# Substitutions in a minibinder against YokK

The target is YokK, an uncharacterized SPbeta prophage-derived protein from Bacillus subtilis.

Target sequence: MSFTKIEQKLKEFTIDAGRYPSINTNEQLKELEMNIGNQLPSDYKDFLKKYGGCYLESKKTTDEIEYDVCYKPLEKDPWMGKGDDTQLLEGFYGLANDHNSLQKAIDTYSDRFPRNIIPIASSAGGNEICMDIDNGKILFWDHELSHPDKDFFLIANSFEEFVFSLVDEPIEADKEDDGILYIELDDDLLSS

Starting binder, 91 residues: GAKIVFNPNTGKTVEVNLPPDLSSGRTVRVRLRVTLRRLDGALHPYIEVRPLNATDDELREVVEFLVRVIRRSYPNAEVYSQENKIKAIIR

Predicted starting complex, target first:
């Protein structure tokens, strides 16, 4: 699989990589694979080494309006609207021991996910973008639809396909407004 | 006191500049991304707190501060956080 094609696609976006530079990334990846009991796809490992935990933004983002990055799943989650083709990519987990730690995310879901399924990125509303480490498929987990027979929906057949499915959030001319209508801060925040 | 009001029908990203409160008077900057979390047929705020200049310790304090502000603004809400994510169930 060609990591160069992934790099070229990702240049379509602004990438805000993790706060800690990756140190000993080969050792971290070896430990990760030991903990999950399987090898990761080589293109995903290359991604983790180069970008780590990161956020993607549309280059259309302005000082006033942030436009997100989305993906087009192969299989629609039942809660997607009939006109909706895309889901939100919030951010990728990575190798640093910070708020976007991949290992912490795996541990969080270790008693809820099948053993071959790991989270690799977050989506809107506490949903997760996951990888099936047995076959490399990328799956969507809907936190509310978790039930015995259908907990995961196919996003892409590989990490490379997932990356190639990334698009800018559509611009909606008459869409208002914000998820926070009002914030008032005062001096009580300044603790002595 | 500080106050926050969510739009129950939409999500949005907001950059918030918090006043200095840790040690050196430095302004801590974060970006809040609010999306909607479906639970039992209703939509609730789900907040991702993205650090712009914050250290991990500062980010943790911002999350704790935001949880307190949400609880003050919505006294009956159930508010949970993990790492940089906050979910509020406002009934």

All structures and binding changes here are computed predictions, not laboratory measurements.

The binder's first strand pairs with the target strand around Y182 and E184. Binder R31, R33 and R50 form salt bridges to an acidic patch of target E57, E66 and D68, while binder T35 and Y46 meet target G125. Binder P51, L59, E83 and N84 gather around target H99. This design is the first lead, and each trial is compared with the current lead.

## Trial 1: N7→T

Binder loop residue N7 hydrogen-bonds to target D177 and rests against G179. Threonine leaves predicted binding about the same, so the lead stays. The pose shifts and T7 only grazes the target, suggesting that the hydrogen bond is dispensable or compensated elsewhere.

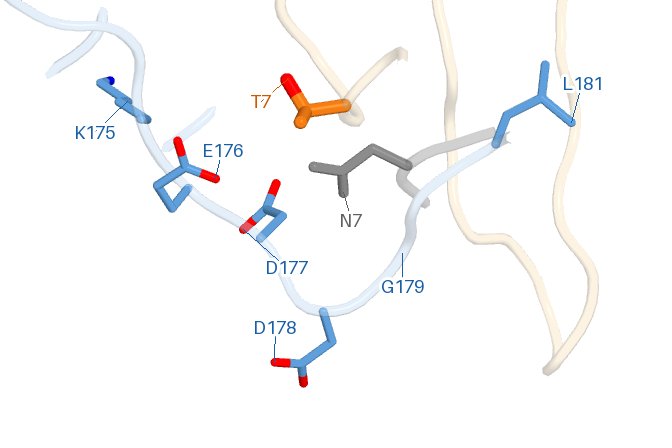
N7→T near target D177 and G179, with the old side chain gray, the new one orange and target residues blue. The close-ups each come from a single predicted structure, whose polar contacts are dashed; the discussion ignores those that don't recur across predictions.

## Trial 2: G1→M + P19→S + R33→Y

Binder loop residues G1 and P19 hardly reach the target, whereas R33, on strand 3, forms salt bridges with target E66 and D68. The combination is predicted to diminish binding and is dropped. In a shifted pose, Y33 lies against target Y55 and E90. Removing a positive charge from an acidic patch is a plausible cause, though not isolated here.

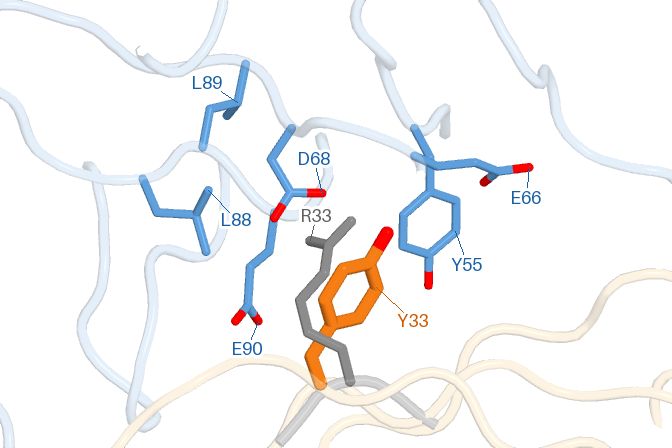
R33→Y among target Y55, E66, D68 and E90.

## Trial 3: R37→N + L39→H

On binder strand 3, R37 has no consistent partner and L39 brushes target E144. Predicted binding holds level, and the lead is unchanged. H39 hydrogen-bonds to target E144 and contacts L145, but the pose shifts and binder R33 loses its bridge to target E66, perhaps cancelling the gain.

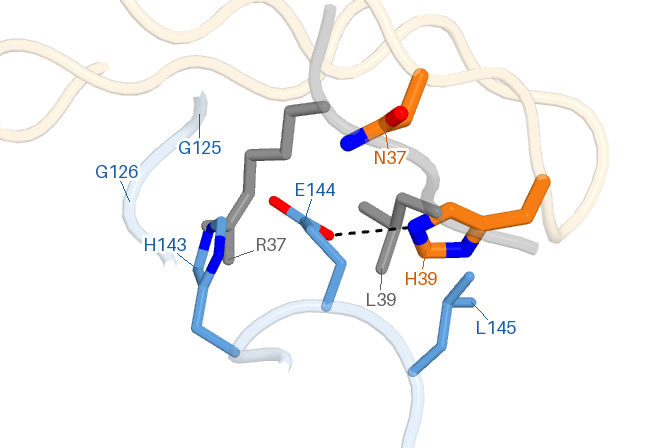
R37→N + L39→H beside target H143, E144 and L145.

## Trial 4: K3→R + N7→R + G11→T

Binder K3, on strand 1, lies against target Y182 and E184. Binder N7 bonds to target D177, and binder G11, on strand 2, lacks a stable contact. Together the substitutions are predicted to boost binding, and this design becomes the current lead.

The pose shifts. R3 keeps the packing but not the backbone bond to target E184, R7 finds no lasting partner, and T11 touches target E66 and hydrogen-bonds to D68. That new attachment may explain the gain, but no single substitution can take the credit.

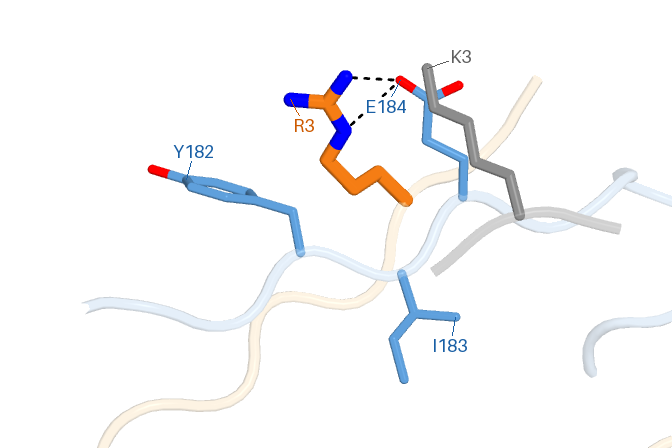
K3→R beside target Y182 and E184, with the old binder laid onto the new pose.

## Trial 5: N53→D

Binder loop residue N53 makes no persistent target contact. With aspartate, predicted binding hardly moves, so asparagine stays. D53 only skims target R19, probably too loosely for the opposite charges to help.

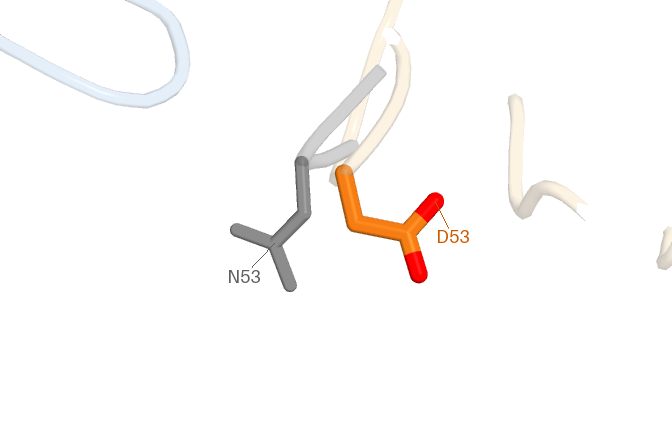
N53→D, with no target residue near enough to draw.

## Trial 6: V16→I + N17→D + K87→H

Binder V16, on strand 2, grazes target L189, with which the adjoining loop's N17 shares a backbone hydrogen bond. Binder K87, on strand 6, bonds to target H143 and pairs with E144. The set is predicted to diminish binding and is discarded.

The pose shifts and I16 gains packing against target L189 and L190. However, D17 loses the backbone bond and sits near target D188, while H87 loses lysine's bonds. Repulsion between acids and the missing salt bridge could each outweigh the added packing.

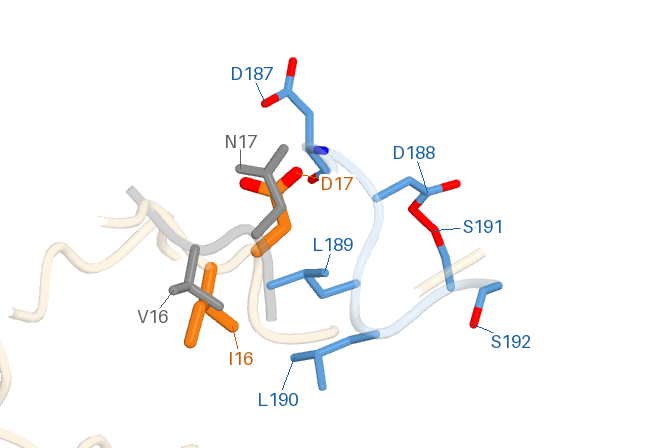
V16→I + N17→D near target D188, L189 and L190.

## Trial 7: R3→K + D56→E

Binder R3 contacts target Y182 and E184, and binder D56, on helix 1, rests against target D98. This pair is predicted to boost binding slightly and is carried forward. The restored K3 still touches target E184, while E56 hydrogen-bonds to both backbone and side chain of target H99. Glutamate's extra reach may help despite the like charge of target D98, although the reversion could also contribute.

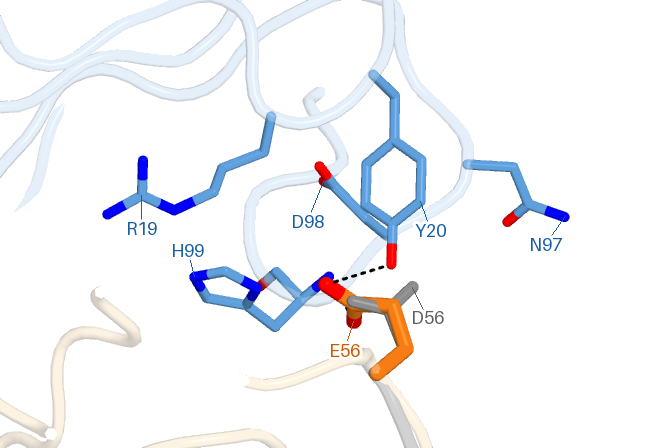
D56→E beside target D98 and H99.

## Trial 8: R33→K + N84→T

Binder R33 now bridges target D68 and E169, and binder loop residue N84 hydrogen-bonds to target Y55 and touches H99. These substitutions are predicted to diminish binding sharply, and neither is kept.

K33 retains target D68 but exchanges E169 for E90, and T84 loses the bond to target Y55. Lysine preserves charge without arginine's broad hydrogen-bonding group, so geometry may matter here, but either substitution could be responsible.

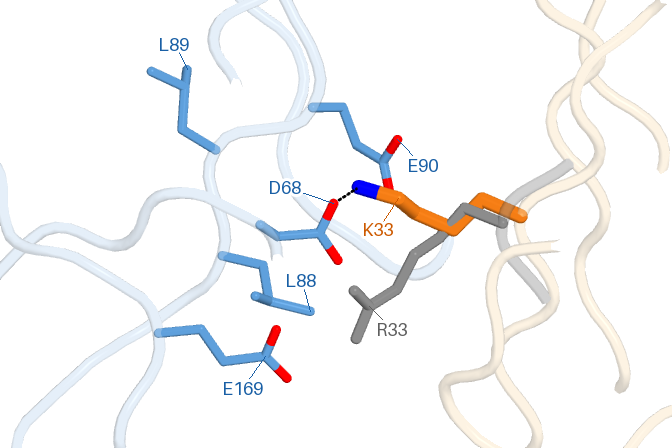
R33→K among target D68, E90 and E169.

## Trial 9: Y46→Q + L52→K + R72→K

Binder Y46, on strand 4, covers target G125 and G126. Binder loop residue L52 brushes target D16 and R19, and binder R72, on helix 1, pairs with target D186. Predicted binding is essentially unchanged, and the lead stands.

Q46 hydrogen-bonds to target E90 and G126, and K52 bridges target D16 and E57, while K72 loses its partner. Gains and losses may simply balance.

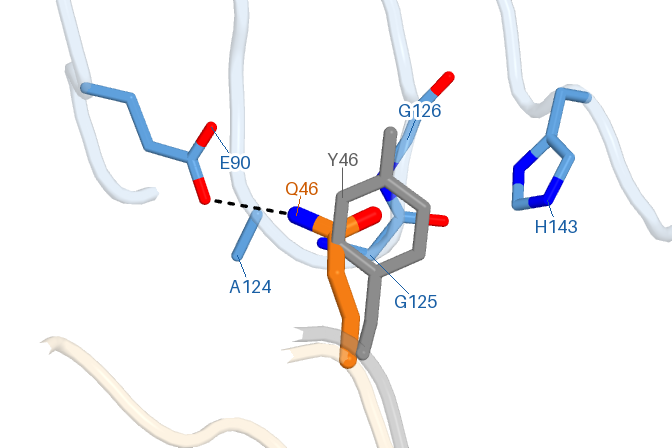
Y46→Q near target E90, G125 and G126.

## Trial 10: T11→S

Binder T11 touches target E66 and hydrogen-bonds to D68. Serine is predicted to boost binding slightly, giving a new lead. S11 replaces those contacts with a hydrogen bond between its backbone and that of target E66. Removing threonine's methyl group may let the main chains approach more closely.

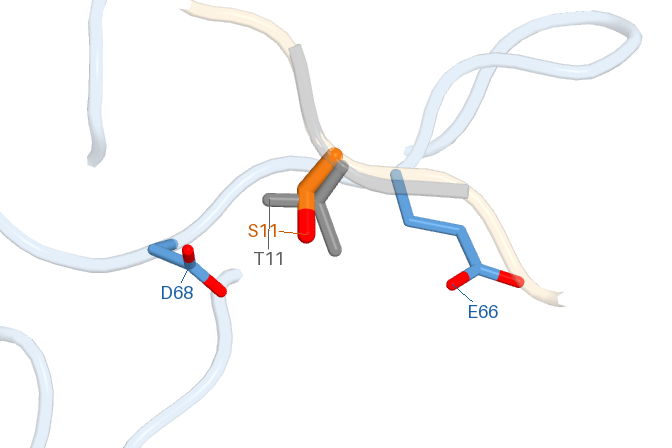
T11→S beside target E66 and D68.

## Trial 11: S11→G

Binder S11 holds that backbone bond to target E66. Returning to glycine is predicted to diminish binding, so serine stays. G11 keeps no stable contact. Glycine has the same backbone bonding groups, so its flexibility probably leaves the strand less well positioned to use them.

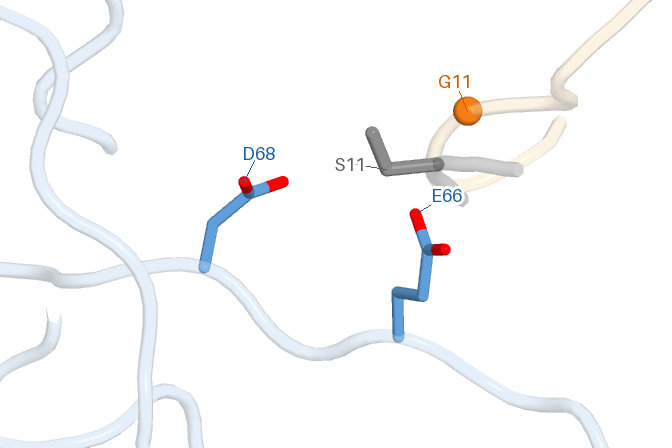
S11→G beside target E66 and D68.

## Trial 12: E15→S

Binder E15, on strand 2, pairs backbone to backbone with target S191. The substitution makes little difference to predicted binding and is not adopted. The bond survives a shift in pose, suggesting that it does not depend on the glutamate side chain.

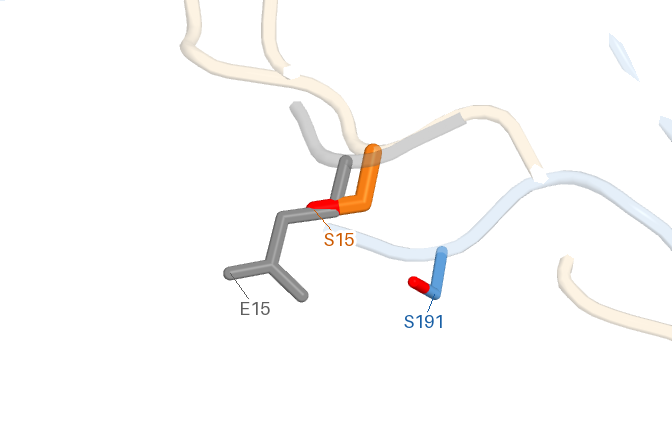
E15→S beside target S191.

## Trial 13: T13→N + E15→F

On binder strand 2, T13 bonds to target E66 through both backbone and side chain, while binder E15 pairs with target S191. Predicted binding stays comparable, leaving the lead in place. The pose shifts, N13 bonds to target D68 instead, and F15's backbone still reaches target S191. One acidic partner apparently can replace another.

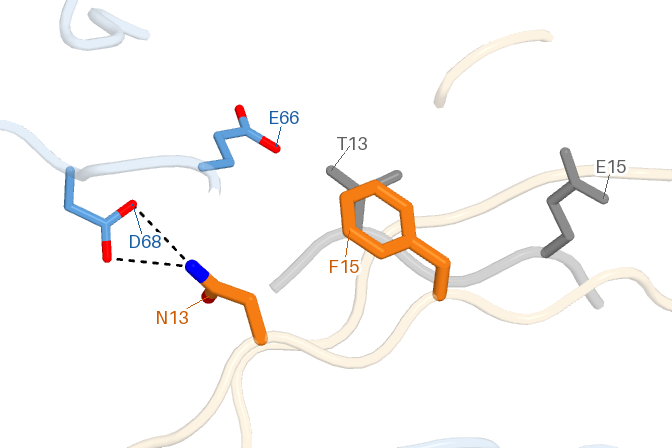
T13→N + E15→F with target E66 and D68, the old binder laid onto the new pose.

## Trial 14: L36→A

Binder L36, on strand 3, sits against target G179. Alanine is predicted to diminish binding, so leucine remains. The contact disappears, as do backbone bonds from binder A2 and I4 to target L185 and I183. Leucine's bulk may help hold this target segment in place.

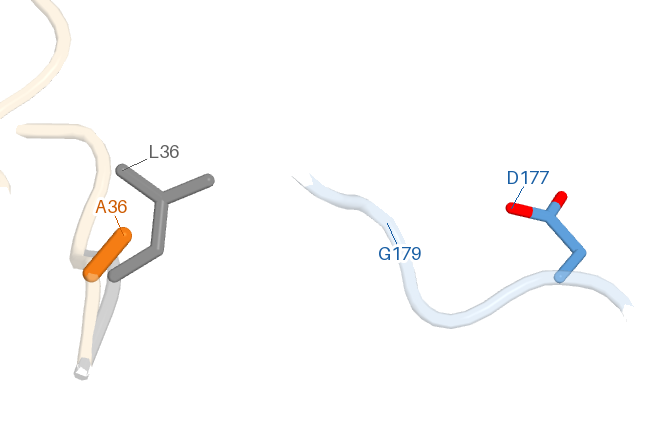
L36→A near target D177 and G179.

## Trial 15: I4→F

Binder I4, on strand 1, pairs with the backbone of target I183 and nestles against L185 and L190. No appreciable change in binding is predicted, and isoleucine is retained. F4 preserves these contacts, so the site seems to accept either hydrophobic shape.

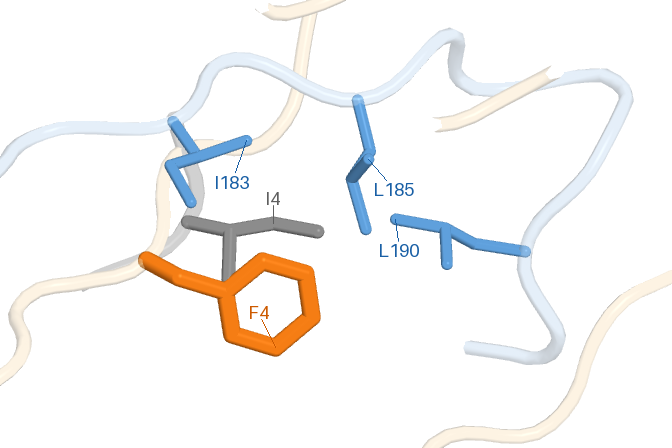
I4→F among target I183, L185 and L190.

## Trial 16: S73→D

Binder S73, on helix 1, hydrogen-bonds to the backbone of target E184. Aspartate is predicted to diminish binding slightly and is not kept. The bond persists, but binder V69 loses contact with target L185. Added negative charge beside an acidic segment may be unfavorable, though the contacts do not settle the cause.

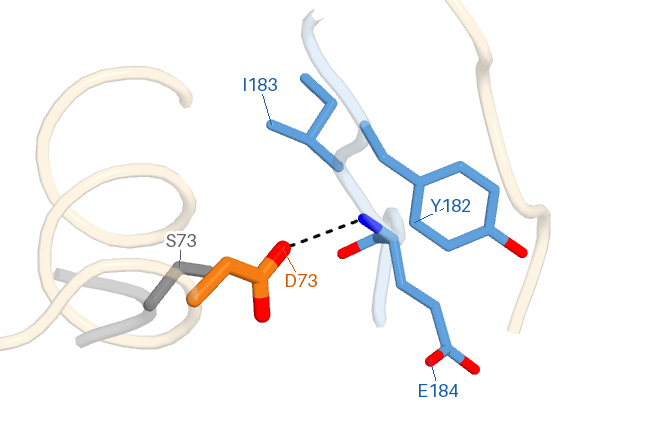
S73→D beside target Y182, I183 and E184.

## The final design and what YokK wants

The best design comes from trial 10, carrying N7→R + G11→S + D56→E relative to the start. Its predicted binding is far better than the starting design's, and its interface is modelled with confidence.

Final sequence: GAKIVFRPNTSKTVEVNLPPDLSSGRTVRVRLRVTLRRLDGALHPYIEVRPLNATEDELREVVEFLVRVIRRSYPNAEVYSQENKIKAIIR

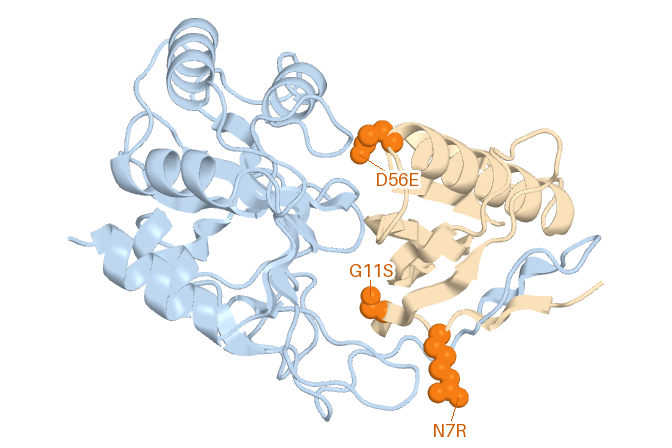
The final complex, with the target pale blue, the binder pale orange and side chains that differ from the start as orange spheres.

The predictions favor backbone pairing with the target's C-terminal segment through binder positions 2, 4, 6, 15 and 17, supported by sizeable hydrophobic side chains at 4 and 36. At binder position 11, serine is preferred over glycine and, narrowly, threonine.

The favored design presents R31, R33 and R50 to the target's acidic patch, K87 to target E144, and E56 to target H99. The individual contributions of these residues, and of binder R7, remain untested.

The predictions argue against glycine at binder position 11, alanine at 36 and, mildly, aspartate at 73. Less directly, combined substitutions caution against replacing binder R33, N84 or K87, or placing an acid at 17 beside target D188.